The surface this antibody Fv covers is a helix, the loop that follows it and some neighboring strands of a DUF6894 family protein from Sphingomonas. All structures and outcomes here come from computer modelling, so real binding may differ.

Target: MCRYFFHLVNDSSSIPDKEGQELANREAACAVARRTAGELIAHEVGAGRDIVHLTIMIDDEAGARVANLKAVANVVVSENPLVP

Starting design: VH: DVQLQESGPSLVKPSQTLSLTCSVTGDSISAGGASWIRKFPGNRLEYMGYVLSLGFAFYNPSLKSRISITRDTSKNQYYLDLNSVTTEDTATYYCANVNIDYWGQGTLVTVSA VL: DIVLTQSPATLSVTPGNSVSLSCRASQSVRDVLHWYQQKSHESPRLLIKYASILESGIPSRFRGRGRGTRFRLSINSVETEDFGMYFCQQPRSRNTTFGGGTKLEIK

Here is the predicted structure of the unmutated complex.
Amino acid sequence: MCRYFFHLVNDSSSIPDKEGQELANREAACAVARRTAGELIAHEVGAGRDIVHLTIMIDDEAGARVANLKAVANVVVSENPLVP
Amino acid sequence: DVQLQESGPSLVKPSQTLSLTCSVTGDSISAGGASWIRKFPGNRLEYMGYVLSLGFAFYNPSLKSRISITRDTSKNQYYLDLNSVTTEDTATYYCANVNIDYWGQGTLVTVSA
Amino acid sequence: DIVLTQSPATLSVTPGNSVSLSCRASQSVRDVLHWYQQKSHESPRLLIKYASILESGIPSRFRGRGRGTRFRLSINSVETEDFGMYFCQQPRSRNTTFGGGTKLEIK
């Protein structure tokens, strides 16, 4: 078990993770980052933000960068009158 | 369906920490999390921030140094802590789903000596 | 922050007449503008999302329109249950903001 820190960078903010999480290994930390990115994208898109760029930087407790996750979503609404 | 219910003290003294709980019943909230909003006397609404189910939070910059929004997924509960309150923090506090589609009943908190 | 300015602050109407409420944004929110109703001693209720999409269970006498910075909420043939506060809200920015509200009251 190691403690990993997940720092978020997006178009409008940089939010450091001051608490971190105890996780088994780097692969577990990447899985958390993927789930976190999915949740953030769902929130952003659901709120009406059509373009989402985010980066989650994963550091270990020594401050070493062990991974980066970058996610991009782009929502396009076409002008179709009806789709029954 | 999903229901949200705010709970906590109705009276808090200045300089103390206001602590509220949002209890969620029914199905879990899709895209999961909770938002906190307050309504001041005079009907002004202020968005306070949100927490997502995995713990990621956003705070209104005007409150950033004083606010904490957290969750306990095992209890289906979300928490608001507001430090160093003054009488200006007297308001009705609401929790809502993260996209503010539906709201709890609200709880009035008065900050008074 | 994106400032939402609602007008008028108070609107007096006789039931059966129609009204229009205005919400103006300090910068474009495209169509990402929602409307809420709050009656006395109740929580806000979502009426309209994305400027014009009526929420399930909301009477068809409510209609929203607008895009960019100028938005309107119309109520055709106001009913007595419609009196209360109306707020616009934009979540286009992460720091969501609300308008100051319009009070709809009986004339």
């Amino acid at each position: 078990m190691c403690r990993y820190f997940f720092h978020l960078v997006n178009d409008s903010s940089s939010i450091p993770d001051k608490e971190g999480q105890e996780l088994a290994n780097r692969e577990a930390a990447c899985a958390v980052a993927r789930r976190t990115a999915g949740e953030l994208i769902a929130h952003e898109v659901g709120a009406g933000r059509d373009i989402v760029h985010l980066t989650i930087m994963i550091d270990d407790e020594a401050g070493a960068r062990v991974a980066n996750l970058k996610a991009v979503a782009n929502v396009v609404v076409s002008e179709n009158p009806l789709v029954p | 369906d999903v229901q949200l219910q705010e709970s906590g003290p109705s009276l808090v003294k200045p300089s103390q920490t206001l602590s509220l709980t949002c209890s969620v019943t029914g199905d879990s909230i899709s895209a999961g999390g909770a938002s906190w909003i307050r309504k001041f006397p005079g009907n002004r609404l202020e968005y306070m921030g949100y927490v997502l189910s995995l713990g990621f939070a956003f705070y209104n910059p005007s409150l950033k140094s004083r606010i904490s929004i957290t969750r306990d997924t095992s209890k289906n509960q979300y928490y608001l802590d507001l430090n160093s309150v003054t009488t200006e923090d007297t308001a009705t506090y609401y929790c809502a789903n993260v996209n503010i589609d539906y709201w709890g009943q609200g709880t009035l908190v008065t900050v008074s000596a | 922050d994106i400032v939402l300015t609602q007008s008028p602050a108070t609107l007096s109407v006789t039931p059966g007449n129609s009204v229009s409420l205005s919400c103006r944004a300090s910068q474009s929110v495209r169509d990402v503008l929602h409307w809420y109703q709050q009656k006395s001693h109740e929580s806000p209720r979502l009426l309209i999302k994305y400027a014009s999409i009526l929420e399930s269970g909301i009477p068809s006498r409510f209609r929203g329109r607008g895009r960019g910075t100028r938005f309107r909420l119309s109520i055709n043939s106001v009913e007595t249950e419609d009196f209360g506060m109306y707020f616009c809200q934009q979540p286009r920015s992460r720091n969501t903001t609300f308008g100051g509200g319009t009070k709809l009251e009986i004339k």

Binder residues are marked HC (heavy chain) or LC (light chain) and numbered sequentially along each chain; unmarked residues belong to the target. The starting design is the first lead.

What does HC Ala31Asn/LC Arg94Lys do in the first trial? HC Ala31 grazes Glu39, while LC Arg94 forms a salt bridge with Glu44 but sits near the like-charged Arg49.

Prediction: Computed binding stays about level. HC Asn31 makes no lasting contact, and LC Lys94 rests against Arg49 without the bridge, which suggests that bridge is dispensable.

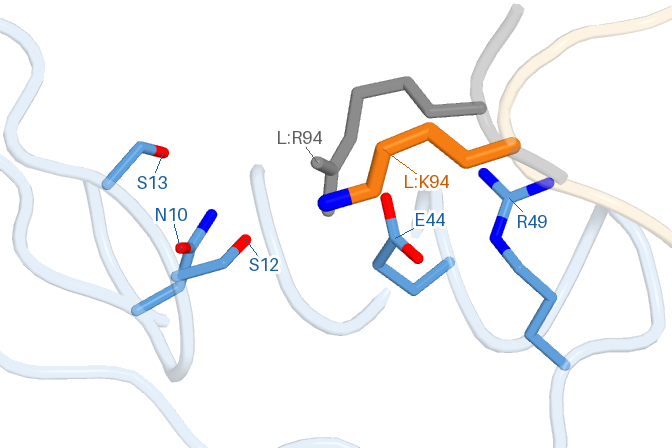
LC Arg94Lys near Glu44 and Arg49, with the old side chain gray, the new one orange and target residues blue. Here and below, any dashes link polar atoms that lie close in one sampled model; the description keeps to bonds found in a majority of the models.

How does HC Asn99Val/LC Arg94Ile fare? It replaces a hydrogen-bond partner of His43 along with the same arginine.

Prediction: The pair is predicted to be harmless. Neither new residue holds a contact, but the pose shifts and HC Phe58 meets Ile15, perhaps offsetting the lost polar contacts.

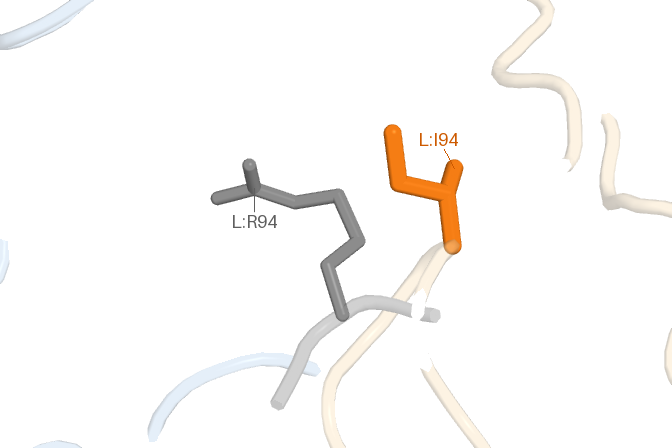
LC Arg94Ile, with the old binder laid onto the new pose.

What about HC Phe56Trp/HC Asn99Tyr/LC Pro91Gln? HC Phe56 lies against Leu8 and Ile15, HC Asn99 bonds to His43, and LC Pro91 touches Ala47 while its backbone bonds to Arg49.

Prediction: Computed binding goes down, and no reliable pose emerges. Three larger side chains may crowd the interface, though none can be singled out.

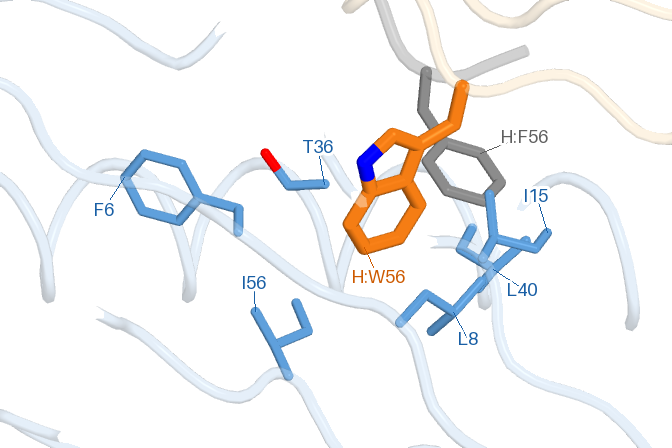
HC Phe56Trp among Phe6, Leu8 and Ile15.

What follows from HC Val98Ile/LC Arg30Ala/LC Arg92Lys? The old residues, in order, touch His43, form a salt bridge with Asp50 and hydrogen-bond to the Gly48 backbone.

Prediction: These are predicted to be harmless. HC Ile98 keeps the His43 contact, LC Ala30 loses the bridge and LC Lys92 only skims the loop. Both polar contacts seem expendable, possibly because water competes for them.

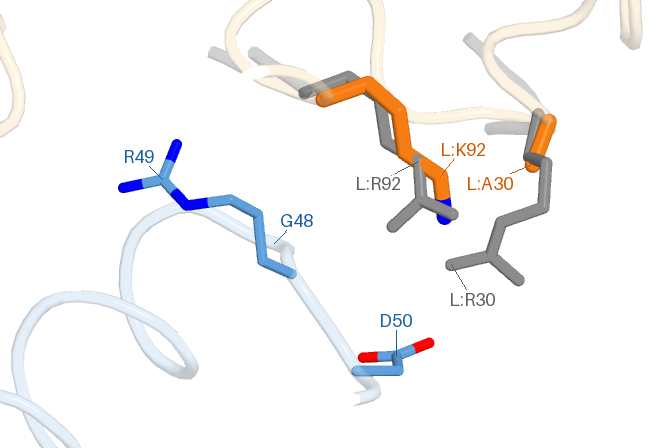
LC Arg92Lys and LC Arg30Ala beside Gly48, Arg49 and Asp50.

And HC Ser53Gly/HC Asn99Gly/LC Tyr50Met? HC Ser53 bonds to Glu39 through both side chain and backbone, HC Asn99 bonds to His43, and LC Tyr50 bonds to the backbone of Gly46 and Gly48.

Prediction: This is a predicted loss, with an uncertain pose. Since HC Asn99 was replaced earlier without evident cost, the two missing hydroxyls or the added glycine flexibility are likelier causes.

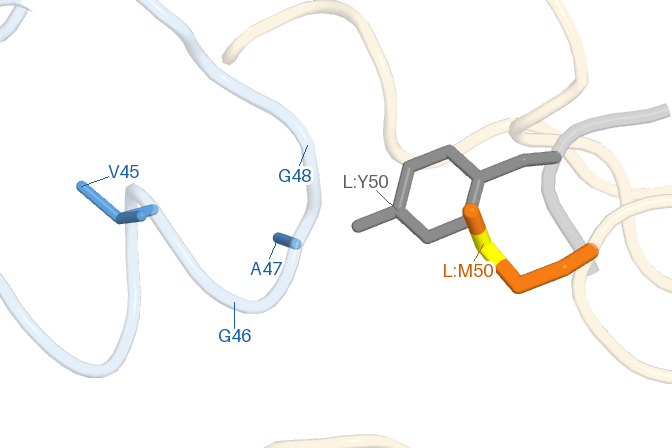
LC Tyr50Met next to Gly46, Ala47 and Gly48.

Where does HC Leu52Thr/LC Ser93Asn/LC Arg94Lys lead? HC Leu52 nestles against Glu39, Leu40 and His43, the LC Ser93 backbone bonds to Arg49, and LC Arg94 pairs with Glu44.

Prediction: Little changes in computed binding. HC Thr52 retains only Leu40, LC Asn93 brushes Arg49 and LC Lys94 bonds to Ser12. New packing, of HC Leu54 with Val32 and HC Phe58 with Leu8 and Ile15, may compensate.

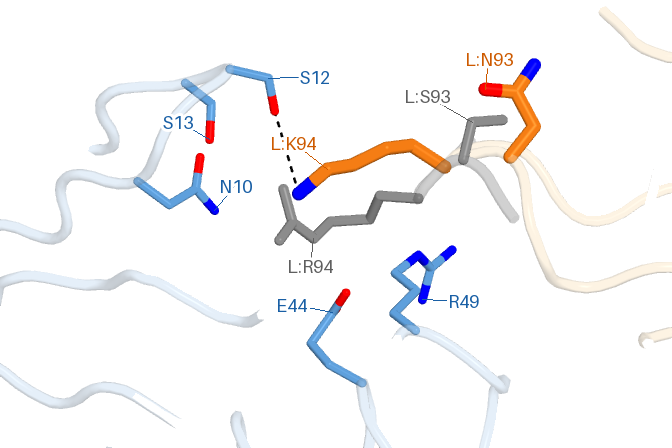
LC Arg94Lys and LC Ser93Asn near Ser12, Glu44 and Arg49.

What happens with HC Val98Leu/LC Arg94Asp? HC Val98 touches His43, and LC Arg94 lies between attraction to Glu44 and repulsion from Arg49.

Prediction: A predicted gain makes this the current lead. HC Leu98 stays on His43, LC Asp94 just reaches Arg49, and HC Phe58 gains Ile15, while HC Asn99 loses its bond. A negative charge may suit the vicinity of Arg49 better, but the substitutions are not tested separately.

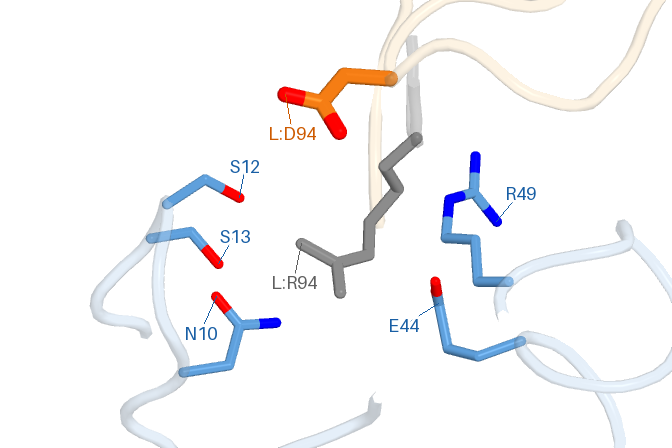
LC Arg94Asp near Glu44 and Arg49.

How does the current lead take HC Gly32Leu/HC Leu52Asn/LC Val32Ser? HC Gly32 grazes Glu39, HC Leu52 now covers Thr36, Glu39 and Leu40, and LC Val32 touches Ala47.

Prediction: Computed binding goes down sharply, leaving no dependable pose. Two nonpolar contact residues turn polar and a glycine gains bulk; any of these could be responsible.

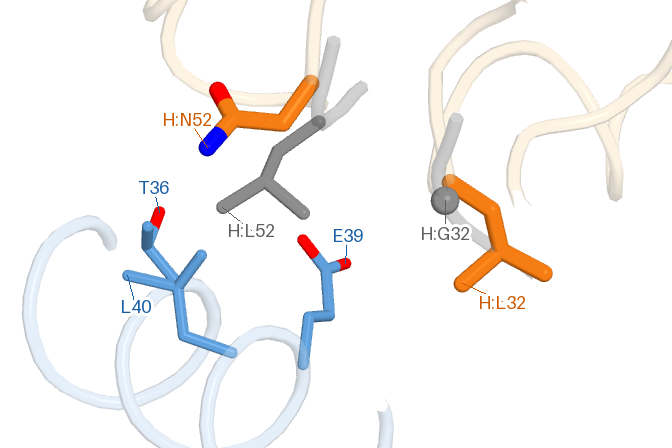
HC Leu52Asn and HC Gly32Leu facing Thr36, Glu39 and Leu40.

What is the effect of HC Leu54Ala/LC Ser93Arg? HC Leu54 contacts Val32 and Thr36, and the LC Ser93 backbone bonds to Arg49.

Prediction: The pair is predicted to be harmful. HC Ala54 keeps only Thr36 and LC Arg93 scarcely meets Arg49, although HC Asn99 regains His43. In this setting, the lost contacts apparently outweigh the recovered one.

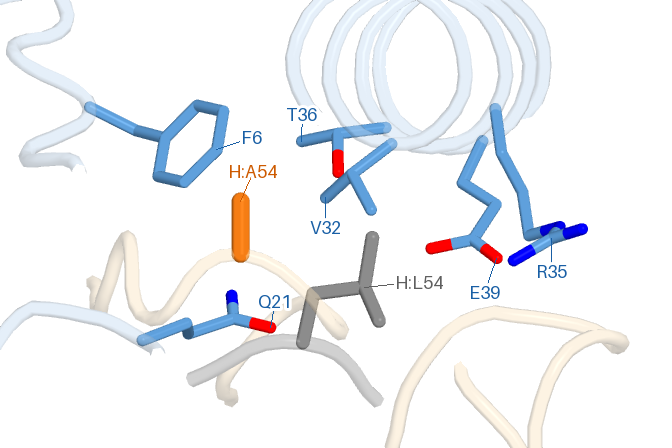
HC Leu54Ala near Phe6, Val32 and Thr36.

What comes of HC Asp101Glu/LC Pro91Asn/LC Arg92Tyr? HC Asp101 has no lasting target contact. Both LC residues bond to Arg49 through their backbones, and LC Pro91 also touches Ala47.

Prediction: Computed binding goes down. HC Glu101 remains unengaged, LC Asn91 brushes His43 and Ala47, and LC Tyr92 brushes Ala47. Losing both backbone bonds with nothing firm in exchange is the probable cost.

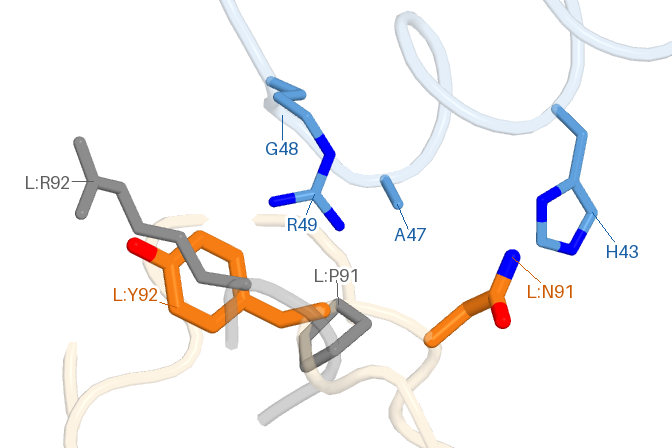
LC Arg92Tyr and LC Pro91Asn near His43, Ala47 and Arg49.

How about HC Tyr50His/LC Arg92Gln? HC Tyr50 leans on His43, and LC Arg92 supplies a backbone bond to Arg49.

Prediction: The result is a predicted loss. HC His50 keeps the packing, and both it and HC Asn99 bond to His43, yet LC Gln92 merely grazes Ala47. A looser hold on the target loop may matter more than those added bonds.

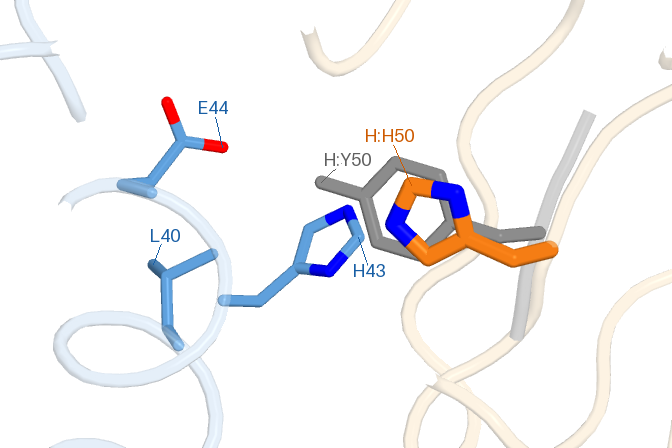
HC Tyr50His beside Leu40, His43 and Glu44.

What does LC Pro91Asn/LC Arg92Trp/LC Ser93Arg bring? All three old residues bond to Arg49 through their backbones, with LC Pro91 also against Ala47.

Prediction: Computed binding goes up, and this becomes the current lead. LC Asn91 makes only glancing contact, but LC Trp92 covers Gly48. LC Arg93 makes backbone bonds to Ala47 and Arg49 and lies along Arg49 despite their like charges. HC Ser53 and HC Leu54 gain bonds to Thr36, and LC Asp94 to His43. Two of these substitutions appeared in losing trials, so the tryptophan, a broad ring over an exposed glycine, or the combination probably makes the difference.

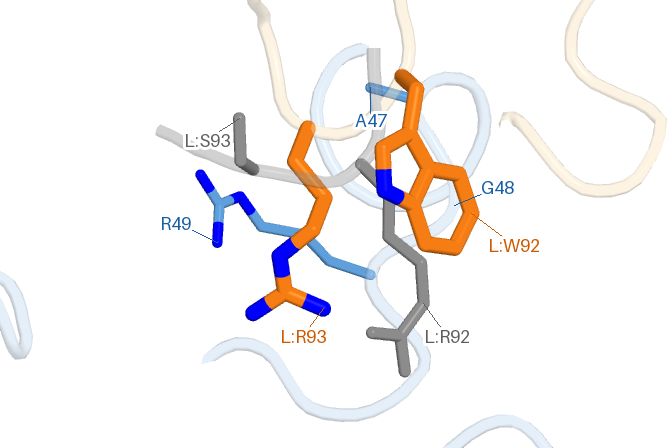
LC Ser93Arg and LC Arg92Trp along Ala47, Gly48 and Arg49.

What of HC Gly32Asn/HC Leu52Phe/HC Leu54Glu? HC Gly32 skims Glu39, HC Leu52 meets Thr36 and Leu40, and HC Leu54 sits among Phe6, Val32 and Thr36, its backbone bonded to Thr36.

Prediction: This is a large predicted loss, and the pose is unreliable. Putting charge into a mostly hydrophobic patch is plausibly costly, as is extra bulk against the helix.

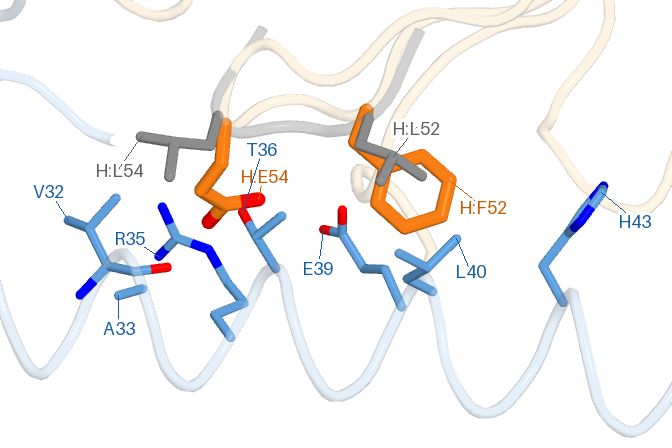
HC Leu54Glu and HC Leu52Phe, overlaid on the earlier pose, near Val32, Thr36 and Leu40.

How does HC Leu54Ser/HC Leu98Lys/LC Asp94Phe turn out? HC Leu54 occupies that same patch, and HC Leu98 brushes Glu39 and His43. LC Asp94, though near Glu44, now bonds to His43 and forms a salt bridge with Arg49.

Prediction: The trio is predicted to be very harmful, with no trustworthy pose. It removes two hydrophobic side chains and the charge partner of Arg49, and their shares cannot be separated.

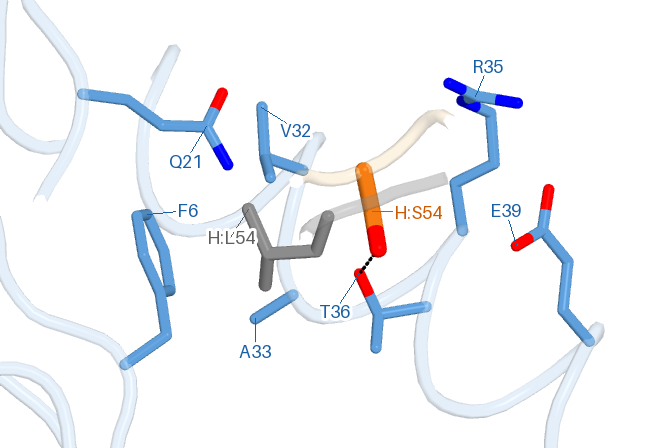
HC Leu54Ser near Phe6, Val32 and Thr36.

What results from HC Tyr50Gln/HC Leu52His/HC Ser53Tyr? The first two old residues pack against His43, Thr36 and Leu40, while HC Ser53 bonds to Thr36 and Glu39.

Prediction: Computed binding goes down steeply, and the binder finds no convincing placement. Three contacts along the helix change at once, and tyrosine may not fit where serine does.

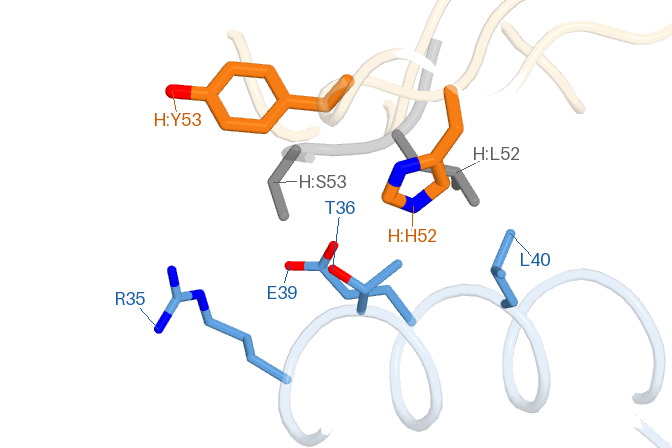
HC Leu52His and HC Ser53Tyr facing Thr36, Glu39 and Leu40.

What does HC Ala31Ile/HC Ala34Leu/HC Leu54Ala do? HC Ala31 grazes Glu39, HC Ala34 holds no target contact, and HC Leu54 touches Phe6, Val32 and Thr36.

Prediction: The set is predicted to be helpful and is carried forward. HC Ile31 brushes Arg35, HC Leu34 stays off the target, and HC Ala54 keeps Phe6 and Thr36. HC Tyr50 gains a bond to His43, HC Thr73 bonds to Gln21, and HC Leu98 packs against Glu39. Gone are the links from HC Ser53 to Thr36, LC Arg30 to Asp50 and the LC Arg93 backbone to Arg49. HC Leu54Ala was part of an earlier loss, so context seems to matter; the contacts alone do not explain this gain.

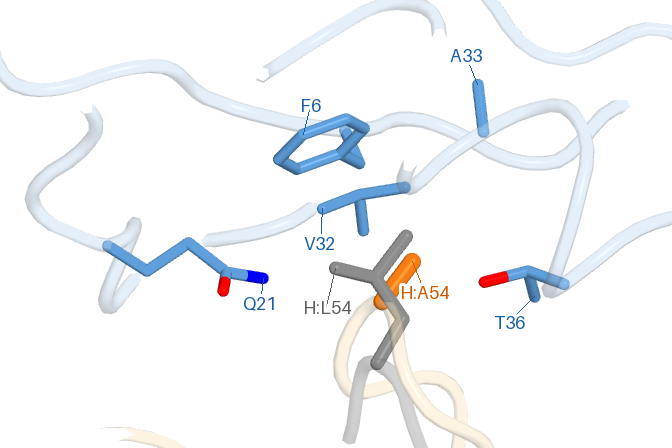
HC Leu54Ala near Phe6, Gln21 and Thr36.

This last lead is the best overall, with a confidently modelled interface and predicted binding far above the start. It carries HC Ala31Ile/Ala34Leu/Leu54Ala/Val98Leu and LC Pro91Asn/Arg92Trp/Ser93Arg/Arg94Asp.

Final design: VH: DVQLQESGPSLVKPSQTLSLTCSVTGDSISIGGLSWIRKFPGNRLEYMGYVLSAGFAFYNPSLKSRISITRDTSKNQYYLDLNSVTTEDTATYYCANLNIDYWGQGTLVTVSA VL: DIVLTQSPATLSVTPGNSVSLSCRASQSVRDVLHWYQQKSHESPRLLIKYASILESGIPSRFRGRGRGTRFRLSINSVETEDFGMYFCQQNWRDNTTFGGGTKLEIK

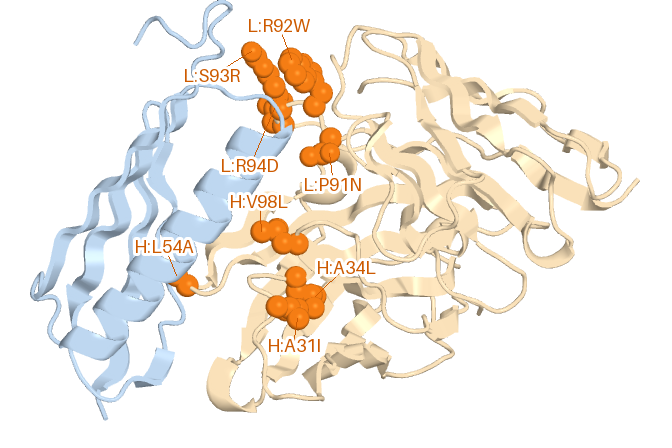
The final complex, target pale blue and binder pale orange, with side chains changed from the start as orange spheres.

What, then, does this target want? Along the helix, the predictions favor tyrosine at HC 50 for His43, leucine at HC 52 for Thr36 and Leu40, a small hydroxyl at HC 53 for Arg35 and Glu39, and an aliphatic residue at HC 98. Toward the strands, they favor a nonpolar residue at HC 54 by Phe6, and phenylalanines at HC 56 and 58 over the hydrophobic patch around Leu8 and Ile15.

Around the target loop, they favor LC Val32 against Ala47, LC Tyr50 on Gly46, LC Trp92 over Gly48 together with LC Arg93, and an acid at LC 94 for Arg49.

They disfavor combinations that add bulk at HC 32, 52 or 53, put polar groups at HC 54, or give up LC backbone bonds to Arg49 without replacement. Because every trial changes several residues, these preferences are inferences that may depend on their neighbors.